A leucine on a β-strand stands out in this binding site, approached by the hydrophobic side chains of a nanobody and surrounded by a mix of greasy and charged neighbors. It belongs to the target, a DUF2187 family protein from Lysinibacillus fusiformis, shown here as what may be a single domain. All the structures and outcomes that follow come from computation, and none from experiment.

Target sequence: MSSIIIVPAEVGQEIEWLNEIFNVKVKGIVLKQYENSVCVTILDYKEKHREMYNSDRTIVKHQRYNIIN

Starting nanobody, 123 residues: QVQLVESGGGLVQAGGSLRLSCAASESLSSLDIVGWFRQAPGPEREFVATIVIANGRTYYRNSVKGRFTISRDNAKNTVYLQMNNMKPEDTAVYYCAAFRIDPSRDEYVSIYWGQGTQVTVSS

In silico complex, binder last:
């Protein structure tokens, strides 16, 4: 039994998600909200995010992140 | 290139207040989100607060909610962080950050960081 109601993150909120290839939690700020996902900037400034992503932003499905407060 | 300059940091006693300023070299209306982040020795830079420029919505890290307020003055191209009831765990270098989505290239985001300002809360 799982909830199918997802409360999407709002623009300006911080979220956290797992990069499954590197098995590392990543954080970012929501830039845009789409129906099924958010566009988020990547905030890991320690340069390792550039090895995981080829730009400073990515798309994350609503089911794959947590809102951090 | 947007330049951000923080000011207002310093030493404060626990329970005290400080106001940080972040002056932008362009109109705030050219930015989508402005925020404050902080870094203490060791841990990663952590989110403190954001303001969405278009609608004025604000978001806070739970540990600062009710004590800190992010605000802006569009006429001065400045974003503020009012920090009240400060605690020793608030000690960090505070950074202003601005985020801009290029309207002609919706997939591009620009991130601008200030130089940081030290805030130290003594017990």
């Amino acid at each position: 039994m799982s909830s199918i109601i997802i409360v999407p993150a709002e623009v300006g909120q911080e979220i956290e998600w797992l990069n499954e290839i590197f098995n590392v939690k990543v954080k970012g700020i929501v830039l845009k909200q789409y129906e099924n996902s958010v566009c988020v900037t990547i905030l890991d400034y320690k340069e390792k995010h550039r090895e995981m992503y080829n730009s400073d932003r990515t798309i994350v499905k609503h089911q794959r992140y947590n809102i951090i407060n | 290139q947007v330049q951000l300059v923080e000011s207002g940091g310093g030493l404060v006693q626990a329970g005290g207040s400080l106001r940080l300023s972040c002056a932008a070299s362009e109109s705030l209306s050219s930015l989508d989100i402005v925020g404050w982040f902080r870094q203490a020795p060791g841990p990663e830079r952590e989110f403190v607060a954001t303001i969405v420029i278009a609608n004025g919505r604000t978001y806070y890290r739970n540990s600062v909610k009710g004590r800190f307020t992010i605000s802006r003055d569009n006429a001065k191209n400045t974003v503020y962080l009012q920090m009240n009831n400060m605690k020793p765990e608030d000690t960090a270098v505070y950074y202003c950050a601005a985020f801009r989505i290029d309207p002609s290239r919706d997939e591009y985001v620009s991130i601008y960081w200030g130089q940081g300002t030290q805030v130290t809360v003594s017990s």

Numbering runs sequentially along each chain, with no antibody scheme. The leucine is the target's Leu31, and at the start the binder reaches it with Ile33, Ile101 and Val109. The binder's Phe37, Phe47 and Phe99 meet the target's Ile29, while CDR2 lies along the target from Glu10 to Gln13. Each mutant is built on the current lead, the best design so far, and compared with it.

The first mutant, I33V, shortens a CDR1 side chain that touches the target's Val11 and Leu31. It is predicted to bind more tightly and becomes the current lead. Val33 keeps Leu31 and exchanges Val11 for the target's Gly12, while the binder's Tyr59 stops resting against the target's Glu10. The smaller branched side chain may sit more comfortably here while remaining hydrophobic.

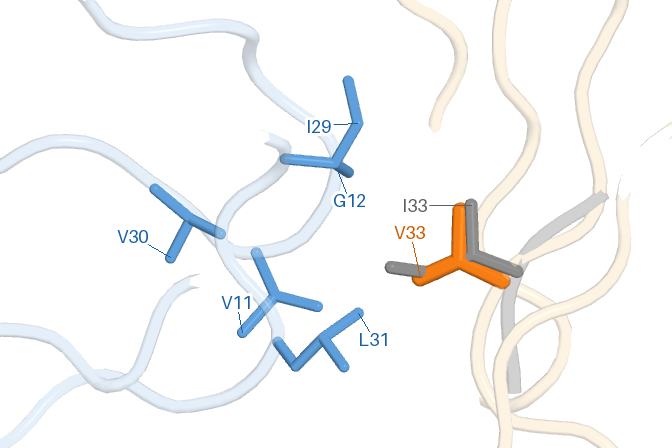
I33V with the old side chain in gray, the new one in orange, and target Val11, Gly12, Ile29, Val30 and Leu31 in blue. Each close-up shows one of several predicted models, with close polar atoms joined by dashes; the description keeps to bonds found in a majority of the models.

S110T adds a methyl group to a CDR3 serine that has no consistent contact with the target. The calculation disfavors it. Thr110 finds no lasting partner either, so the contacts do not explain the loss.

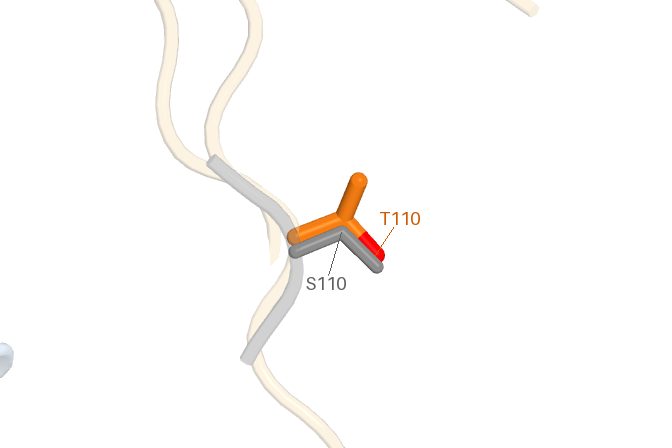
S110T, with no target residue near enough to be drawn.

R57G and E107S come together. The binder's Arg57, in CDR2, forms a salt bridge with the target's Glu10. Glu107, in CDR3, pairs with the target's Lys32, hydrogen-bonds to and leans on its Tyr34, and makes a backbone hydrogen bond to its Arg57. The modelled interaction gets weaker. Gly57 holds nothing, and Ser107 merely rests against the target's Arg57. The binder's Val109 and Ile111 gain contact with the target's Thr41, but this apparently does not make up for the lost charge pairing.

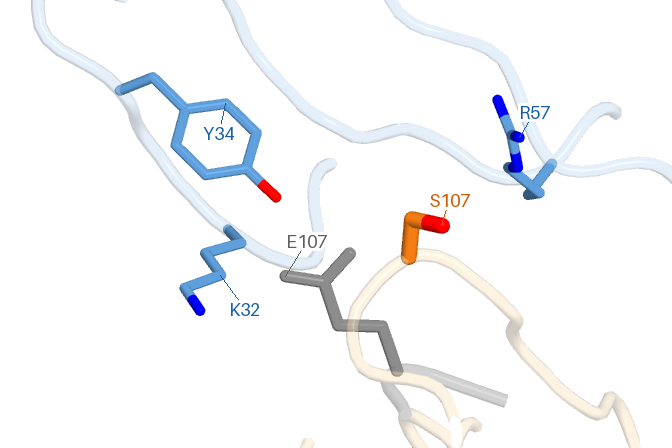
E107S near target Lys32, Tyr34 and Arg57.

V52L lengthens the CDR2 valine that lies against the target's Val11. This mutant is predicted to bind much more weakly, and it cannot be placed on the target with confidence. Leucine is also hydrophobic, so the likely problem is shape: it reaches farther and branches at a different carbon.

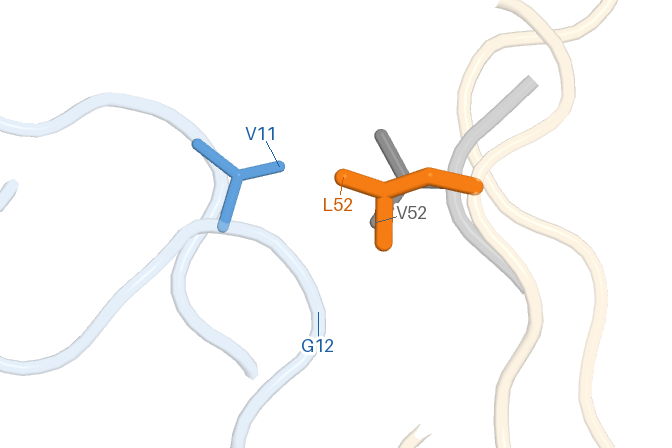
V52L beside target Val11 and Gly12.

The next mutant combines F99N with E107M. In CDR3, Phe99 covers the target's Ile29, Leu31, Thr41 and Leu43, and Glu107 engages its Lys32, Tyr34 and Arg57. The pair is predicted to be very damaging, and no reliable binding mode emerges. Removing an aromatic ring from a greasy patch and removing the charge facing a lysine are both plausible causes.

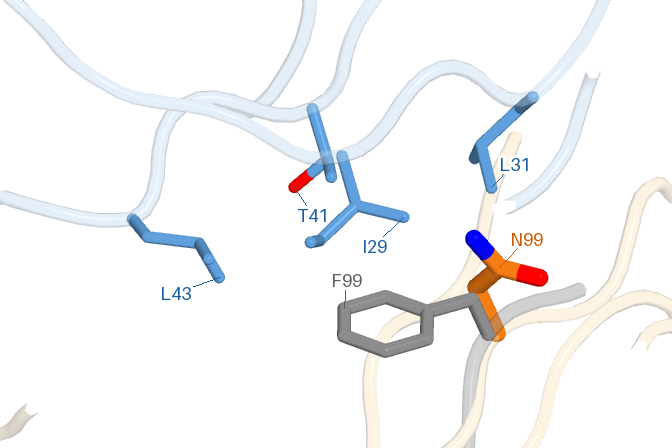
F99N laid onto the earlier design's pose, with target Ile29, Leu31, Thr41 and Leu43.

T50H replaces a CDR2 threonine that hydrogen-bonds to the backbone of the target's Gly12, and E107F replaces the binder's partner for the target's Lys32 and Tyr34. The calculation strongly disfavors the combination. The complex is too uncertain to read for contacts. Both positions trade a polar side chain for a bulkier ring, and either could be responsible.

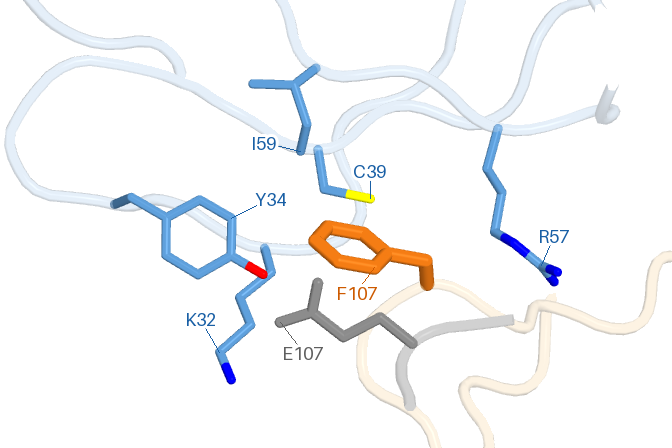
E107F among target Lys32, Tyr34, Cys39, Arg57 and Ile59.

T50E and I101E introduce acids in place of Thr50, bonded to the target's Gly12 backbone, and CDR3's Ile101, which touches the target's Leu31 and Lys32. Predicted binding is far worse, with no dependable placement. Glutamate normally cannot donate a hydrogen bond as threonine can, and a charge against Leu31 may be costly even with a lysine nearby.

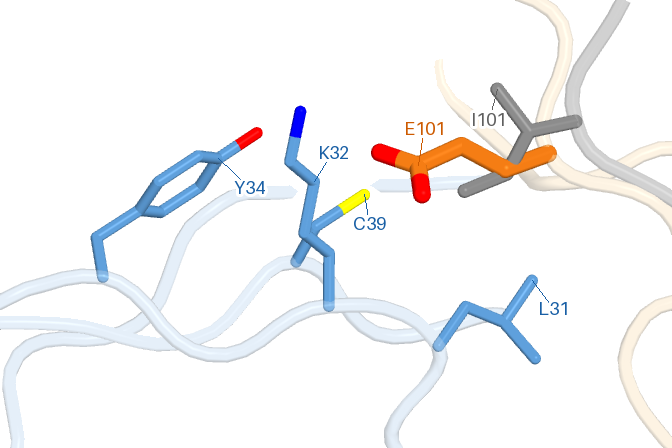
I101E laid onto the earlier design's pose, with target Leu31, Lys32, Tyr34 and Cys39.

R57S and Y59E both alter CDR2, where Arg57 pairs with the target's Glu10 and Tyr59 lies over its Gly12 and Gln13. The modelled interaction gets much weaker, and the binder's position becomes uncertain. Together the mutations remove a positive charge and an aromatic surface and put an acid near Glu10, which probably makes a poor match.

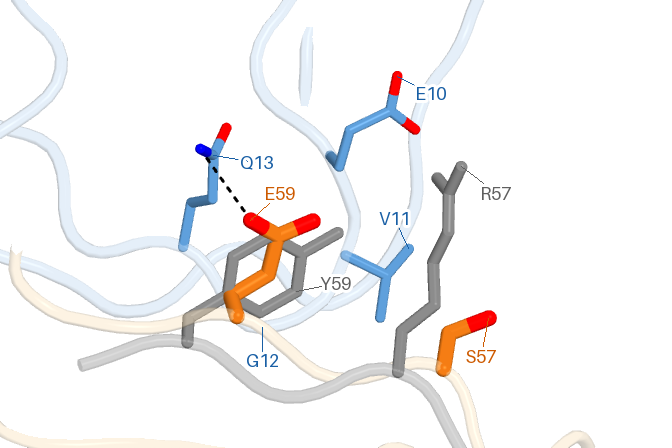
Y59E and R57S facing target Glu10, Val11, Gly12 and Gln13.

D106P changes a CDR3 aspartate that only grazes the target's Arg57. The mutant is predicted to bind worse. Pro106 nevertheless makes a backbone hydrogen bond to that arginine, and the binder's Tyr59 regains contact with the target's Glu10. These gains leave the result unexplained.

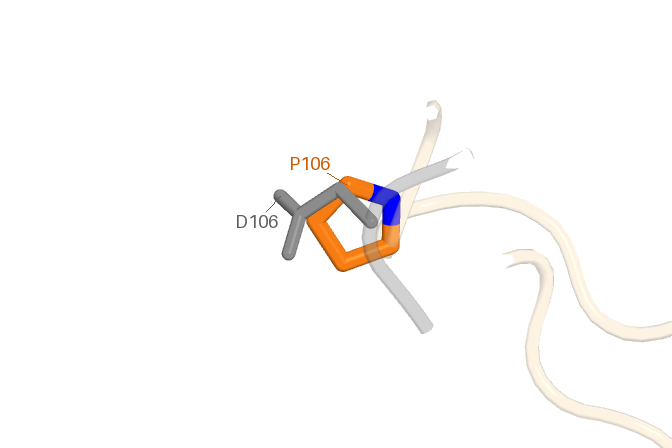
D106P, with no target residue close enough to appear.

V52W is paired with D106I, changing the binder's contact with the target's Val11 and the aspartate that brushes the target's Arg57. Binding is predicted to be far weaker, and the model settles on no trustworthy arrangement. Since leucine alone was already damaging at position 52, crowding by tryptophan is a reasonable suspect, though Ile106 may contribute.

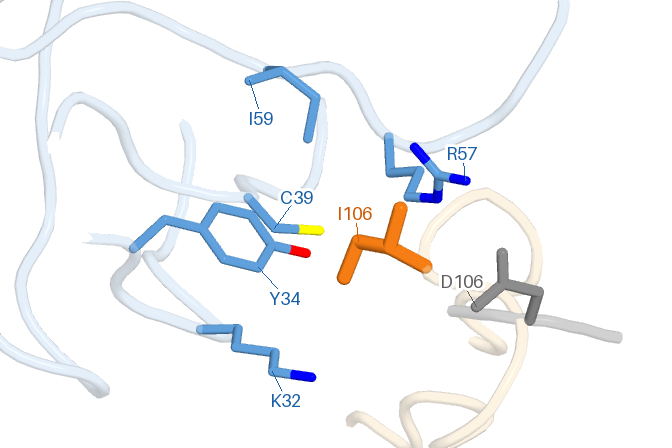
D106I laid onto the earlier design's pose, with target Lys32, Tyr34, Cys39, Arg57 and Ile59.

R57Y and I101P replace the binder's salt bridge to the target's Glu10 and an isoleucine resting on the target's Leu31 and Lys32. The calculation disfavors them by a wide margin. Neither new residue keeps a steady contact. The binder's Val33 and Phe99 also lose the target's Leu31, and its Phe47 loses the target's Ile29. Binder Glu44 gains a salt bridge to target Lys48, and binder Tyr59 touches target Glu10, but the hydrophobic center appears to have loosened.

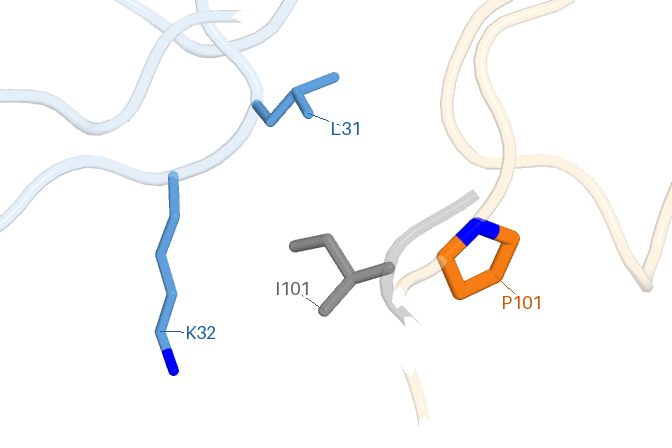
I101P next to target Leu31 and Lys32.

V33I restores the starting isoleucine where valine touches the target's Gly12 and Leu31, while E107D shortens the acid that reaches the target's Lys32, Tyr34 and Arg57. This mutant is predicted to bind more weakly. Ile33 only skims the target around Val11 and Leu31, and Asp107 is left with a backbone hydrogen bond to the target's Ser55. The binder's Tyr59 again touches the target's Glu10. Aspartate may be too short to reach Lys32, but the return to isoleucine could also account for the loss.

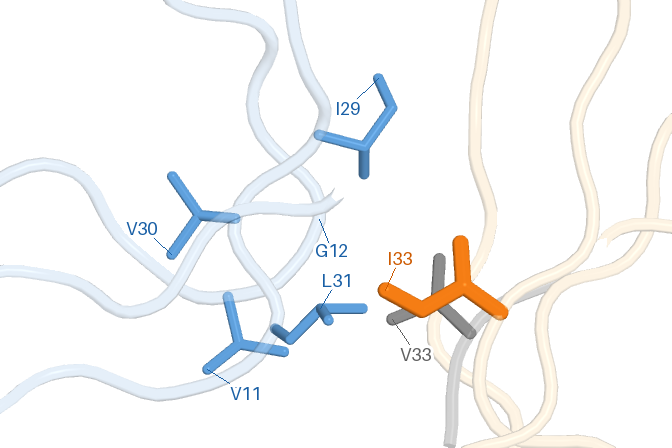
V33I among target Val11, Gly12, Ile29, Val30 and Leu31.

P103E and V109A both fall in CDR3. Pro103 has no steady partner, whereas Val109 sits against the target's Leu31 and Arg57. The modelled interaction gets stronger, and this mutant becomes the current lead, carrying both mutations along with I33V. Glu103 forms a salt bridge with the target's Lys32, and Ala109 just brushes its Asp56. The binder's Ser110 now hydrogen-bonds to the target's Thr41 and Asp56, the latter through both side chain and backbone. The loop seems to have reseated, though neither mutation can be credited alone.

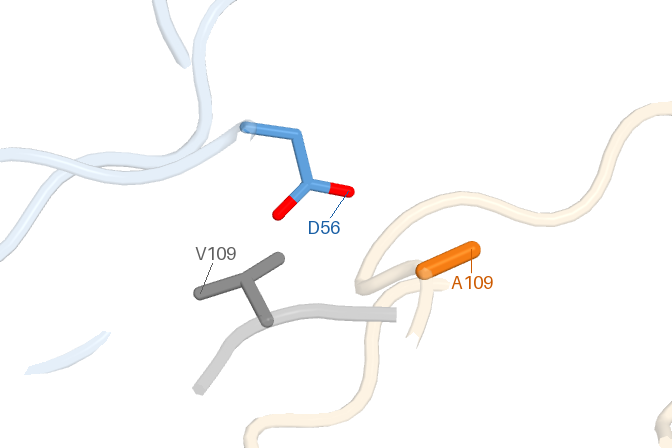
V109A near target Asp56, with the old binder laid onto the new pose.

D106P and S110T now return together. In the current lead, Asp106 lightly touches the target's Ser55 and Arg57, and Ser110 bonds to its Thr41 and Asp56. The pair is predicted to be advantageous and is carried forward. Pro106 makes a backbone hydrogen bond to the target's Arg57. Thr110 keeps the serine's bonds and also nestles against the target's Leu31, Asp56 and Arg57. Binder Glu103 gains a hydrogen bond to target Tyr34, while binder Phe99 and Trp113 lose target Leu43. Each mutation was disfavored alone on the earlier lead, so the gain probably depends on the altered loop or on their combination.

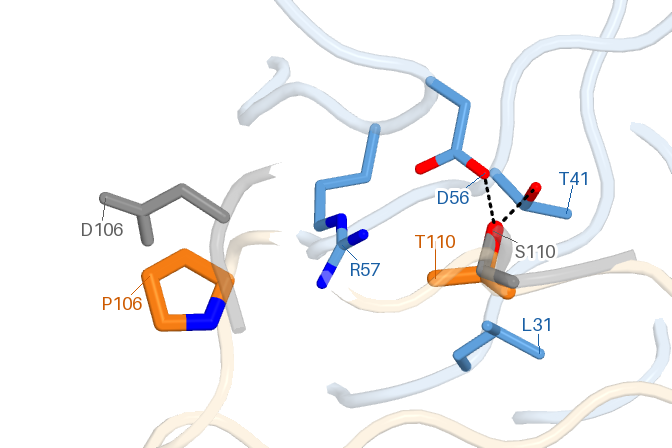
S110T and D106P with target Leu31, Thr41, Asp56 and Arg57.

T50I and Y59H revisit CDR2. Thr50 bonds to the target's Gly12 backbone, while Tyr59 hydrogen-bonds to the target's Glu10 and lies along its Glu10, Gly12 and Gln13. The mutant is predicted to bind far worse and yields no credible docked structure. Isoleucine lacks threonine's hydroxyl and histidine lacks tyrosine's reach, so either could unsettle this edge.

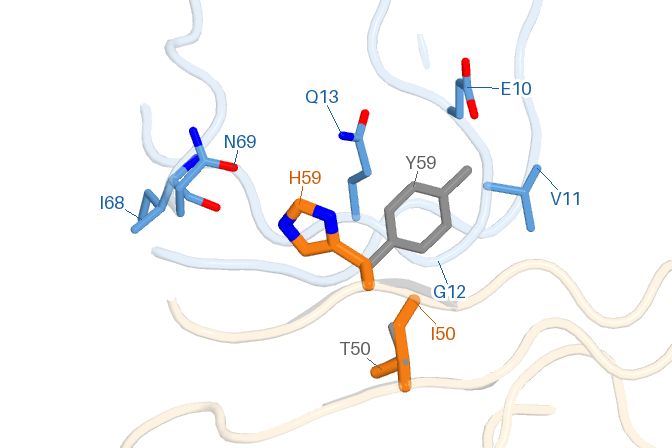
Y59H and T50I laid onto the earlier design's pose, with target Glu10 to Gln13, Ile68 and Asn69.

V33S puts a small polar residue where the binder's valine touches the target's Gly12. The modelled interaction weakens sharply, and the binding geometry is no longer well defined. Taken with the isoleucine result, this suggests that position 33 needs a hydrophobic group of about valine's size.

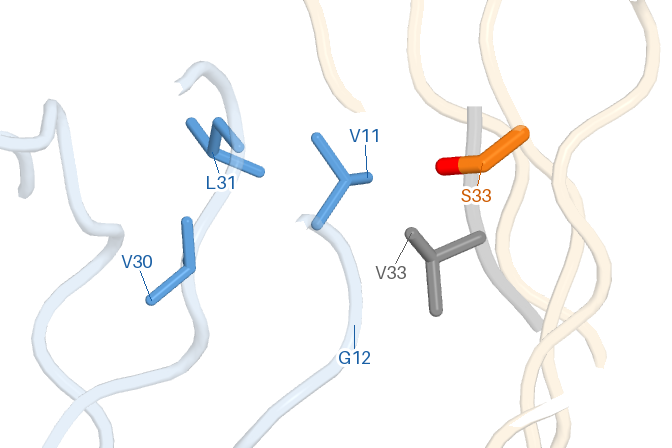
V33S near target Val11, Gly12, Val30 and Leu31.

F99E substitutes an acid for the CDR3 ring covering the target's Ile29, Leu31 and Thr41. The calculation strongly disfavors it and offers no convincing complex. Burying a charge against this largely nonpolar patch is probably costly, and so is losing the ring. The earlier failure to place the mutant containing F99N fits that reading.

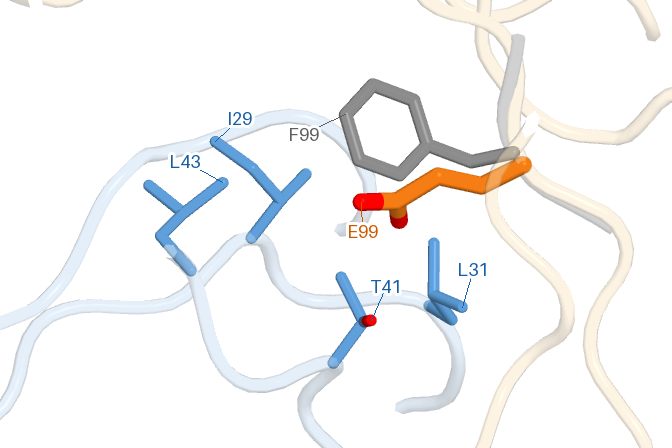
F99E laid onto the earlier design's pose, with target Ile29, Leu31, Thr41 and Leu43.

E103G and P106F replace the CDR3 residues that hydrogen-bond to the target's Tyr34 and, through the backbone, to its Arg57. Predicted binding gets worse. Gly103 has no steady contact, and Phe106 only grazes the target's Ser55 and Arg57. Binder Ile101 also loses target Lys32, and binder Thr110 loses target Leu31, which suggests a less firmly seated loop.

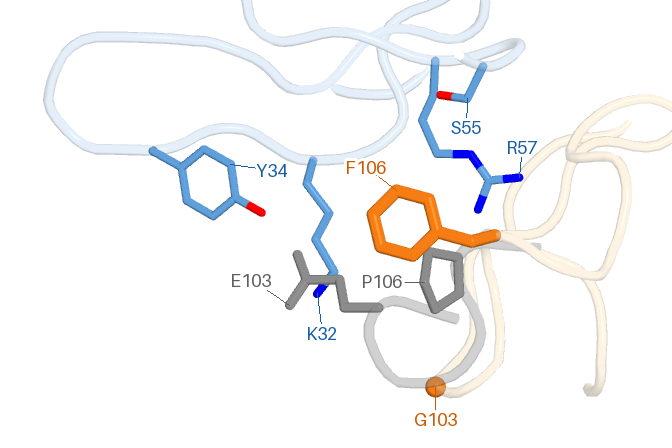
P106F and E103G with target Lys32, Tyr34, Ser55 and Arg57.

T110Y enlarges the threonine that bonds to the target's Thr41 and Asp56 and fits against its Leu31 and Arg57. This mutant is predicted to bind more weakly. Tyr110 touches the target's Leu31, Thr41 and Arg57 and keeps the backbone bond to Asp56, but the side-chain hydrogen bonds disappear. Binder Phe99 regains target Leu43, while binder Glu103 loses target Tyr34. The ring likely holds its hydroxyl too far out to replace threonine's.

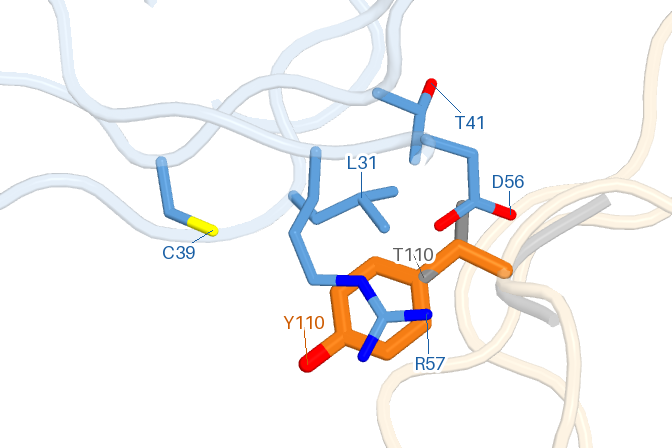
T110Y among target Leu31, Cys39, Thr41, Asp56 and Arg57.

The best design overall carries I33V, P103E, D106P, V109A and S110T. It is predicted to bind far better than the starting nanobody, and its interface is modelled with confidence.

Final sequence: QVQLVESGGGLVQAGGSLRLSCAASESLSSLDVVGWFRQAPGPEREFVATIVIANGRTYYRNSVKGRFTISRDNAKNTVYLQMNNMKPEDTAVYYCAAFRIDESRPEYATIYWGQGTQVTVSS

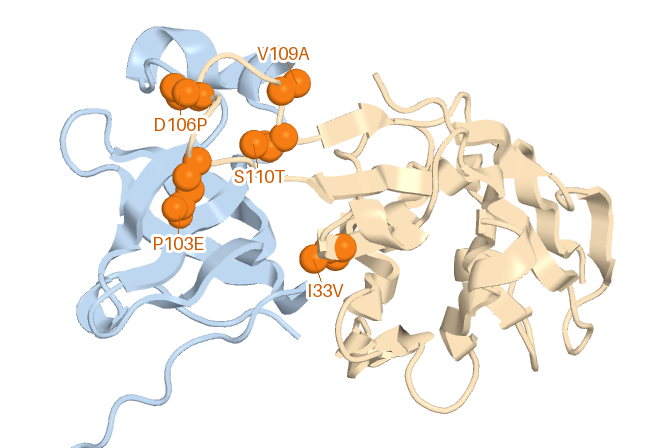
The final complex, with the target in pale blue, the binder in pale orange, and side chains that differ from the start as orange spheres.

For this target, the predictions favor hydrophobic cover over its Ile29 and Leu31, supplied by the binder's Phe99 and Ile101 with framework Phe37 and Phe47. Near the target's Val11 and Gly12 they favor compact valines at binder positions 33 and 52. The rest of that edge is served by Thr50 bonding to the Gly12 backbone and by the binder's Arg57 and Tyr59 engaging Glu10, although these were only ever changed alongside other residues.

In CDR3, the favored arrangement puts an acid within reach of the target's Lys32 and Tyr34, backbone hydrogen bonds on its Arg57, and a small hydroxyl side chain against its Thr41 and Asp56. Glu103, Pro106, Tyr108 and Thr110 provide this, with alanine at 109, and the changes are best treated as a set. The predictions argue against a charge at binder position 99, serine at 33, added bulk at 52, a large ring at 110, and combinations that give up the charge pairing with the target's Glu10.